Biochemist: The target is a DUF6869 domain-containing protein from Verrucomicrobiota: MLLDPKIVAQFWLAYWDKSIPERERELSSWVEDLLANAIWKDAEYSLAIVEAIHEADHEQKLIEVFAAGPVEDLLANHGNAVINRIEQKARSDNAFAQVLGGVWQNTMTDEIWNRVKAVRDTSIWADPRR

The starting binder is a nanobody, numbered sequentially along its chain: QVQLVESGGGLVQTGGSLRLSCAASGRTDSIKIMGWFRQAPGKEREFVSSIIWSVGITFYANSVKGRFTISRDNAKNTVYLQMNSLKAEDTAVYYCAADTEYDIYPDREEEYDYWGQGTQVTVSS

Here is the predicted structure of the unmutated complex.
């Protein structure tokens, strides 16, 4: 029994939304801990949350936090389990390819990292070659 | 350390209602999720309901949805289980449990760190 990934995504977006007062955003801080535990424990659930966040942030207002946070962490911890679907998403969704442009190798194997690089779009990023 | 004490159990007729309470004491600031489990004689303990303490999001086992309601009173460090439309199969010892992390599986008993001693609920016709 898992909390709906769309609900988790809504709280994640609220937590990072700078237009909301800090006191109100802190009511959503639990979502950071839940997402961290999801990434450690369940690759499929974590991917579902990542996809829900991406769908809800259609203007990509939080692309830097999203790319360097949950997307990078998912790939770093579960690259082998998720890379095929990450590639499919990037090929069918240019916005998601742009998200991948903000991901760093972190602890990814060279194989996973090379596959990420092959599908990412770095055109909106200031320093894509780290 | 967290201590949990359940109360409100008893004998009730089929179709009746009971309200269980679970009072938490000790390091209650560490509690993230509160849950109710139950164990009928000769059966394994099973999930009933849980609530995320800070935001009030609730989870229910399918067997109790629409009949049971979990709620909280943060000022009293207390969680409640309102049980309506009780059936014979609801007869069990009901346990309160506390999880000190935001675990993603609130229906798994191994995720809960602290347990009460239980309160008996008996549903008779």
């Amino acid at each position: 029994m898992l909390l709906d990934p769309k609900i988790v995504a809504q709280f994640w977006l609220a937590y990072w939304d700078k237009s909301i007062p800090e006191r109100e955003r802190e009511l959503s801080s639990w979502v950071e801990d839940l997402l961290a535990n999801a990434i450690w424990k369940d690759a499929e659930y974590s991917l579902a949350i990542v996809e829900a966040i991406h769908e809800a942030d259609h203007e990509q207002k939080l692309i830097e936090v999203f790319a360097a946070g949950p997307v990078e962490d998912l790939l770093a911890n579960h690259g082998n389990a998720v890379i095929n679907r990450i590639e499919q998403k990037a090929r069918s969704d240019n916005a998601f390819a742009q998200v991948l442009g903000g991901v760093w190798q972190n602890t990814m194997t060279d194989e996973i990292w090379n596959r990420v690089k092959a599908v990412r779009d770095t055109s909106i990023w200031a320093d894509p070659r780290r | 350390q967290v201590q949990l004490v359940e109360s409100g159990g008893g004998l009730v007729q089929t179709g009746g209602s009971l309200r269980l309470s679970c009072a938490a004491s000790g390091r209650t600031d560490s509690i993230k999720i509160m849950g109710w489990f139950r164990q009928a004689p000769g059966k394994e303990r099973e999930f009933v309901s849980s609530i995320i303490w800070s935001v009030g999001i609730t989870f229910y086992a399918n067997s109790v949805k629409g009949r049971f309601t979990i709620s909280r009173d943060n000022a009293k460090n207390t969680v409640y289980l309102q049980m309506n439309s009780l059936k014979a199969e609801d007869t069990a010892v009901y346990y309160c449990a506390a999880d000190t992390e935001y675990d993603i599986y609130p229906d798994r008993e191994e995720e809960y760190d602290y347990w009460g001693q239980g309160t008996q609920v008996t549903v008779s016709s």

Structural biologist: All the structures and binding outcomes here are computed predictions, not measurements.

Biochemist: What does the first step, R108→S in the binder's CDR3, do?

Structural biologist: It is predicted to be helpful, and this design becomes the reference, the one the next swap is made on and compared with. Neither arginine nor serine keeps a steady contact with the target, so the effect is probably indirect. Elsewhere, binder I57 meets target L3, binder Y105 meets target K41, and a backbone hydrogen bond to target N37 passes from binder Y102 to I104.

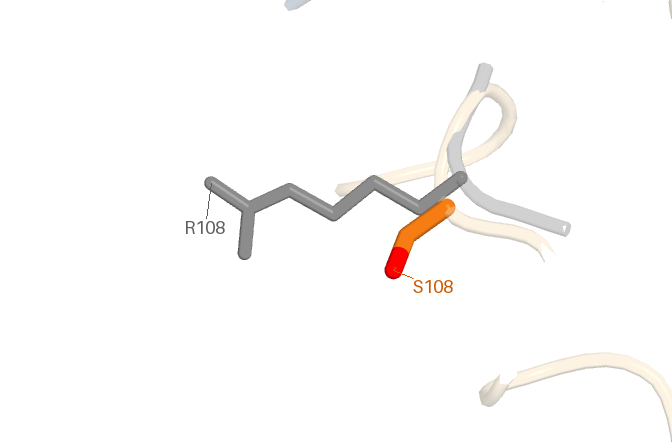
R108→S, with the old side chain gray and the new one orange; target residues, blue in the close-ups, are too distant to appear here. In every panel, a dashed line is a polar contact in that particular model; the text goes by what most predictions agree on, which may be fewer bonds.

Biochemist: What about V55→W, in CDR2?

Structural biologist: Predicted affinity decreases sharply, so valine stays. Valine rests against target W30, while tryptophan also reaches F11 and L27. The added hydrophobic contacts don't explain the loss, though so large a ring may be hard to accommodate.

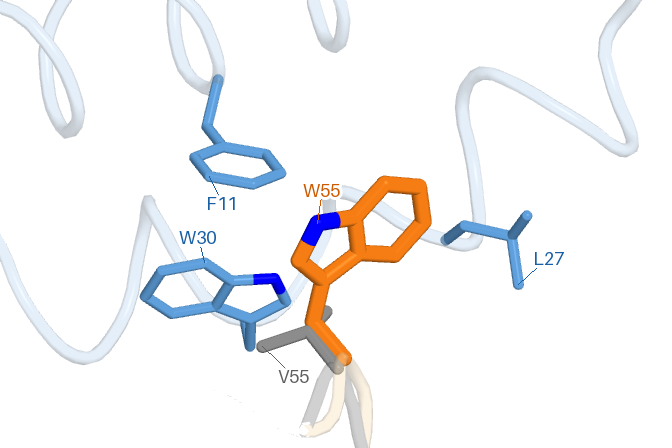
V55→W with target F11, L27 and W30.

Biochemist: And D103→E, in CDR3?

Structural biologist: That is predicted to be harmless but no real help, and the reference keeps aspartate. Either acid forms a salt bridge with target K41. Around it, binder K32 picks up target W30 and D33, while binder I57 loses target L3 and binder Y102 loses target D33. These and other shifts may cancel out.

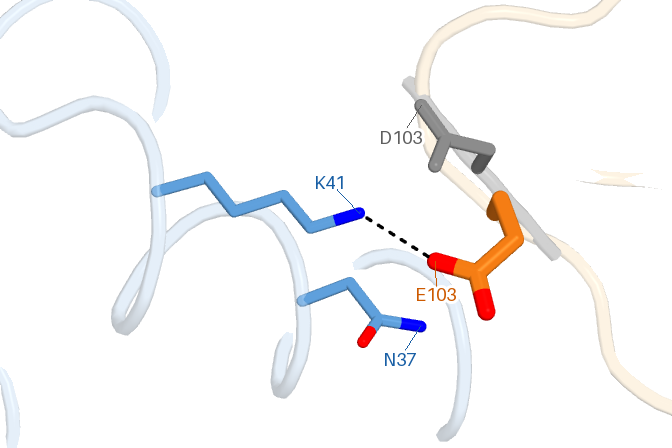
D103→E beside target N37 and K41.

Biochemist: How does S54→G fare in CDR2?

Structural biologist: Predicted affinity is about unchanged, and the swap is not kept. Serine only grazes target W30, and glycine has no lasting contact, so there seems to be little to lose by removing this side chain.

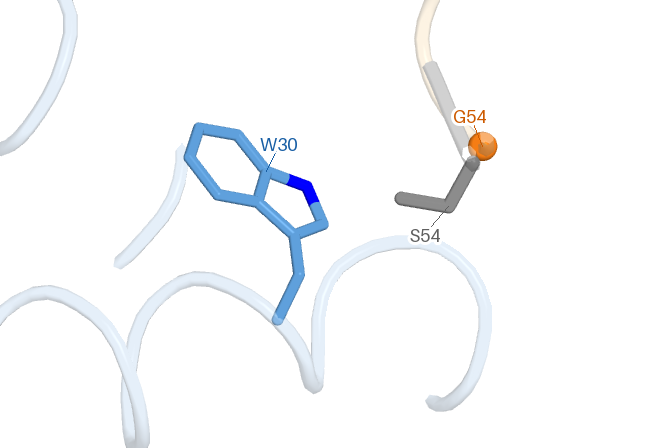
S54→G near target W30.

Biochemist: And S54→I, at the same position?

Structural biologist: The modelled interface improves, making this the new reference. Isoleucine settles against target W30, which serine hardly reaches. A branched hydrocarbon suits the broad indole ring better than a small hydroxyl group does, which probably accounts for the gain.

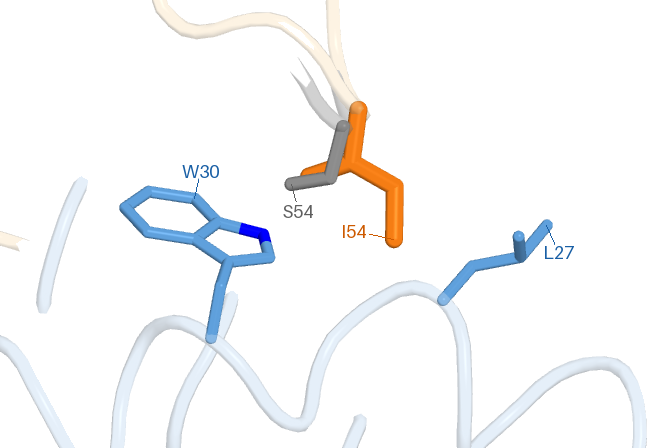
S54→I with target L27 and W30.

Biochemist: What happens with I54→Y?

Structural biologist: It gives a much poorer predicted binder, so isoleucine remains. The contact with target W30 disappears, and tyrosine finds no stable partner in its place. Its long, rigid ring apparently cannot sit where isoleucine does.

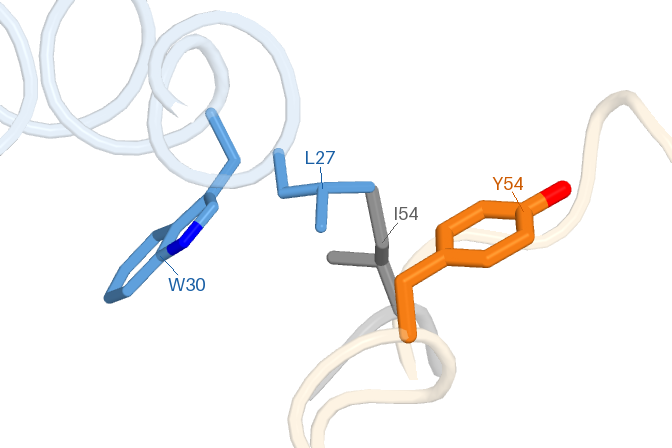
I54→Y with target L27 and W30.

Biochemist: In CDR3, what comes of Y105→H?

Structural biologist: The step is computed to be neutral, and tyrosine is retained. Tyrosine lies against target L2 and hydrogen-bonds to target D42. Histidine keeps the L2 contact without that bond, and binder I57 slips off target L3. This suggests that the bond to D42 is dispensable as long as a ring still covers L2.

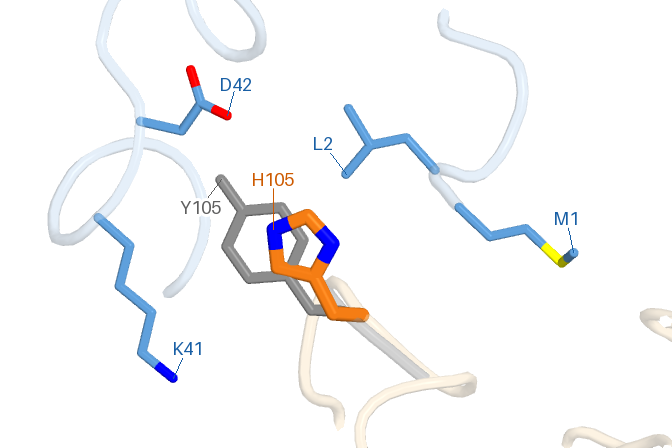
Y105→H among target M1, L2, K41 and D42.

Biochemist: How about Y102→R, in the same loop?

Structural biologist: It is predicted to be very harmful and is dropped. Tyrosine spreads across target W30, D33 and L34, and in this reference it also has the backbone hydrogen bond to N37. Arginine keeps that bond and makes a salt bridge with D33, but gives up the packing. The charge pair seems a poor substitute for an aromatic ring lying along the target's helix.

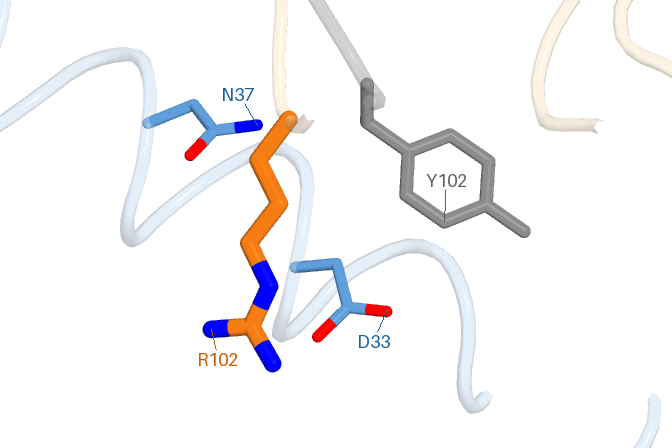
Y102→R with target D33 and N37, the old binder overlaid on the new pose.

Biochemist: Returning to binder position 105, what does Y105→D do?

Structural biologist: The modelled interface deteriorates, and the reference stands. Aspartate only brushes target L2 and has no hydrogen bond to D42. Since histidine loses that bond without penalty, the likelier causes are the poorer cover of L2 and a negative charge placed near the target's acidic D42.

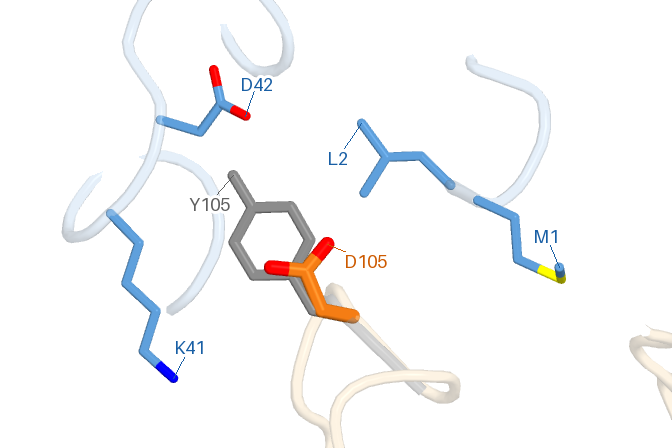
Y105→D among target M1, L2, K41 and D42.

Biochemist: And next door in CDR3, P106→Q?

Structural biologist: Predicted affinity increases, and this design takes over as the reference. Proline makes only glancing contact with target M1, whereas glutamine's backbone hydrogen-bonds to the backbone of M1. Proline has no amide hydrogen and restricts the shape of a loop, so the benefit may come more from removing it than from the glutamine side chain.

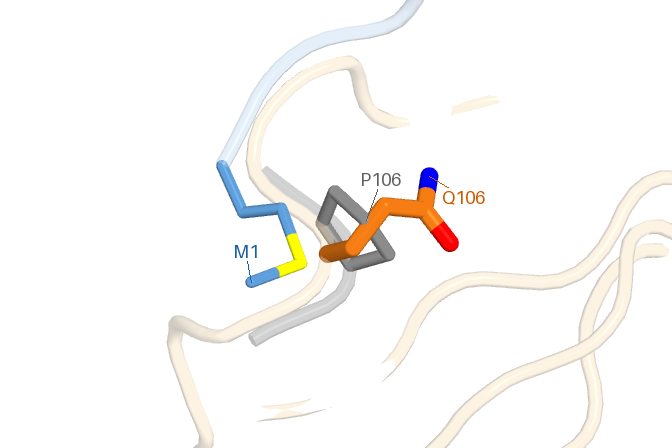
P106→Q beside target M1.

Biochemist: One residue further along, what about D107→M?

Structural biologist: That is computed to be unfavorable, so aspartate stays. Both residues touch target M1, but only aspartate hydrogen-bonds to its backbone. Binder Q106 also loses its bond to M1, and binder I104 its packing against target N37. This end of the target appears to need polar partners as well as surface contact.

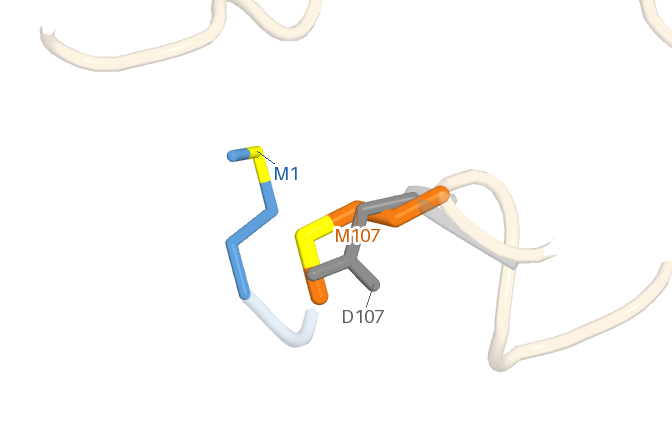
D107→M beside target M1.

Biochemist: Back in CDR2, how does I54→V turn out?

Structural biologist: The swap is predicted to be harmless, with no gain to displace isoleucine. Valine leans on target W30 too, so a slightly smaller beta-branched side chain seems sufficient.

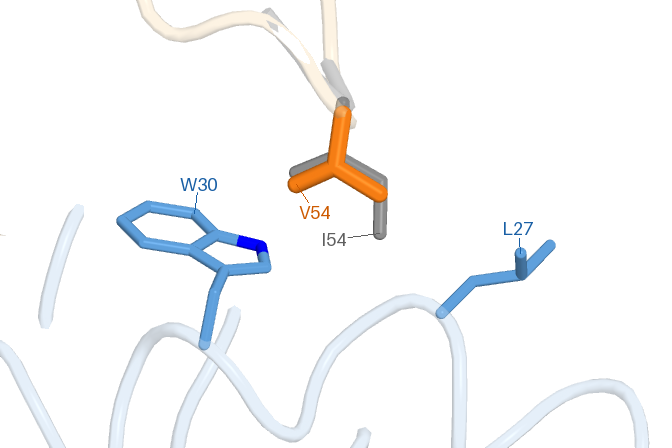
I54→V with target L27 and W30.

Biochemist: What is the effect of D107→K in CDR3?

Structural biologist: The modelled interface deteriorates badly, and the swap is discarded. Like methionine, lysine touches target M1 without bonding to its backbone. Binder Y102 regains its backbone bond to target N37, but binder D103 loses its own bond to N37, and binder F47 and I104 lose contact with target M1 and K41, respectively. A positive charge near the target's amino terminus could explain why lysine fares worse than methionine.

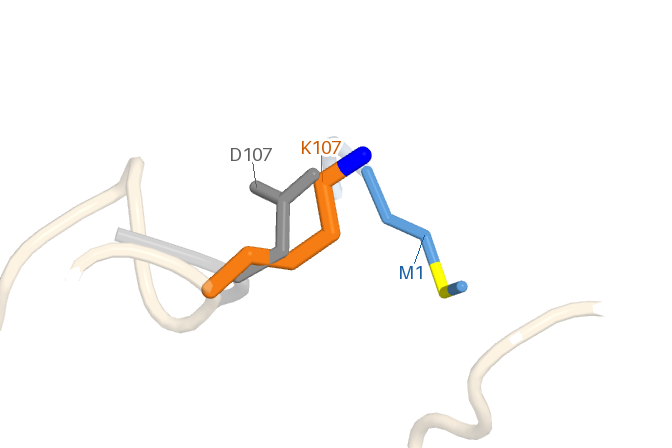
D107→K beside target M1.

Biochemist: And V55→L, in CDR2?

Structural biologist: This is a poorer predicted binder, so valine is kept. In the current reference valine contacts target F11 and W30, and leucine does the same, so the contacts offer no explanation. Taken with the tryptophan result, it suggests that the site prefers a compact side chain.

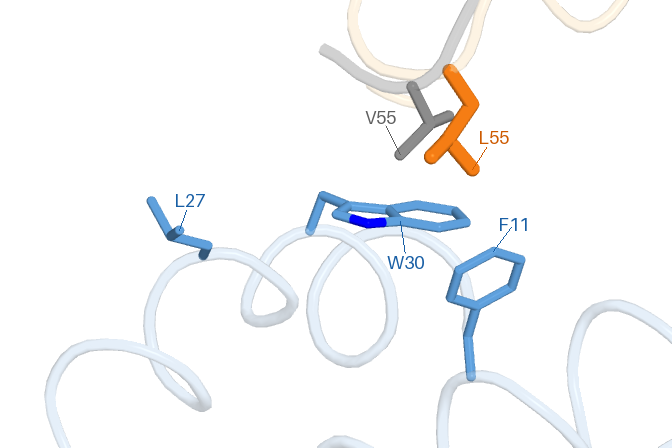
V55→L with target F11, L27 and W30.

Biochemist: What does F59→W do, further along CDR2?

Structural biologist: Predicted affinity decreases, and phenylalanine remains. Either ring sits against target M1 and L3. With tryptophan, binder I54 gains target L27, but binder V55 loses target F11, binder I104 its packing against target N37, and binder Q106 its backbone bond to M1. The bulkier ring may nudge both loops out of position.

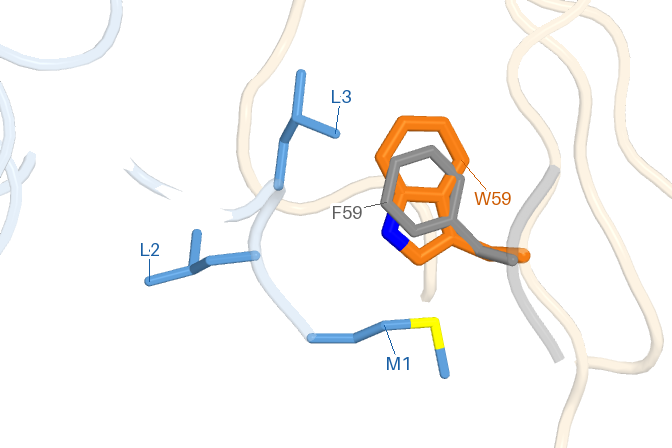
F59→W with target M1, L2 and L3.

Biochemist: How about I57→K, also in CDR2?

Structural biologist: It is computed to be strongly unfavorable and is not carried forward. Isoleucine nestles among target L3, F11 and W30, while lysine leaves them and merely skims target I7. That hydrophobic patch is probably a poor home for a charged group.

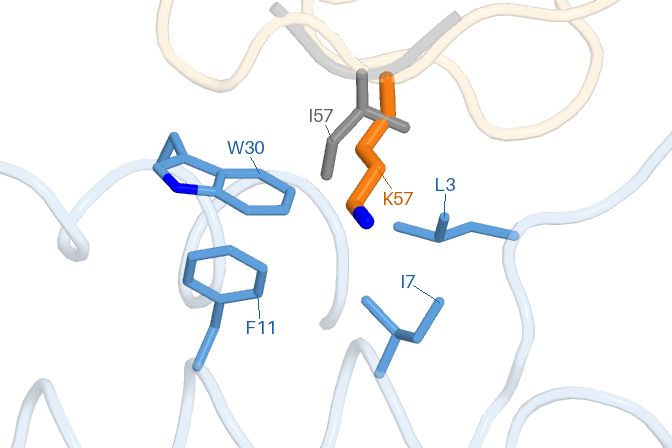
I57→K among target L3, I7, F11 and W30.

Biochemist: And I52→K, in that same loop?

Structural biologist: Predicted affinity decreases greatly, leaving the reference as it is. Isoleucine lies against target W30. With lysine the nanobody takes a different pose, in which the new side chain forms a salt bridge with target D73. That bridge belongs to another arrangement, so it cannot be read as an addition to the existing interface.

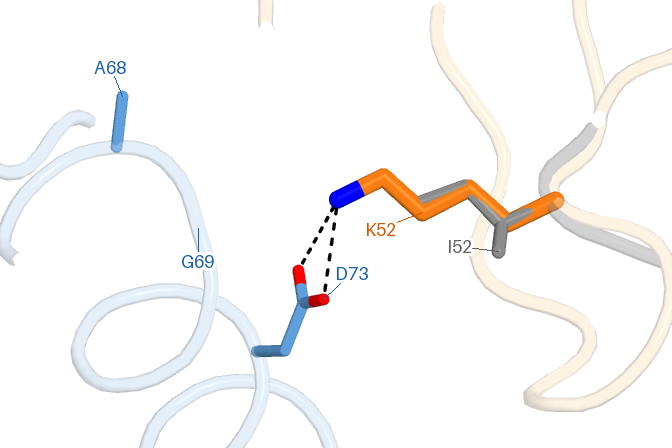
I52→K with target A68, G69 and D73, the old binder overlaid on the new pose.

Biochemist: Which design comes out best overall?

Structural biologist: The one carrying R108→S, S54→I and P106→Q. It is a far better predicted binder than the starting nanobody, and its interface is modelled with confidence.

Its sequence is: QVQLVESGGGLVQTGGSLRLSCAASGRTDSIKIMGWFRQAPGKEREFVSSIIWIVGITFYANSVKGRFTISRDNAKNTVYLQMNSLKAEDTAVYYCAADTEYDIYQDSEEEYDYWGQGTQVTVSS

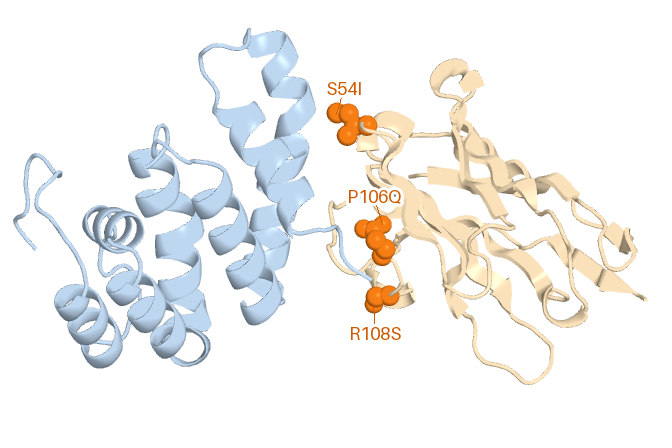
The whole final complex, with the target pale blue, the binder pale orange and the side chains that differ from the start as orange spheres.

Biochemist: So what does this target want from a binder?

Structural biologist: The predictions favor compact, branched hydrophobic residues around target W30 and F11: isoleucine at binder positions 52 and 57, isoleucine or valine at 54, and valine at 55. They favor rings at binder 102, across target W30, D33 and L34, and at 105, where tyrosine or histidine covers target L2. Against target M1 and L3, phenylalanine suits binder 59 better than tryptophan.

On the polar side, they favor aspartate at binder 107 and a backbone at 106 that can bond to target M1, plus either acid at binder 103 facing target K41. Serine is preferred to arginine at binder 108, without a direct contact. Binder I104 lies among target L2, L34, N37, A38, K41 and Y45, binder E111 pairs with K41, and framework F47 touches target M1, though no swap tests those positions.

The predictions argue against extra bulk at binder 55 and 59, tyrosine at 54, positive charges at 52, 57, 102 and 107, aspartate at 105 and methionine at 107. They give no support to trading well-fitted hydrophobic packing for a new salt bridge.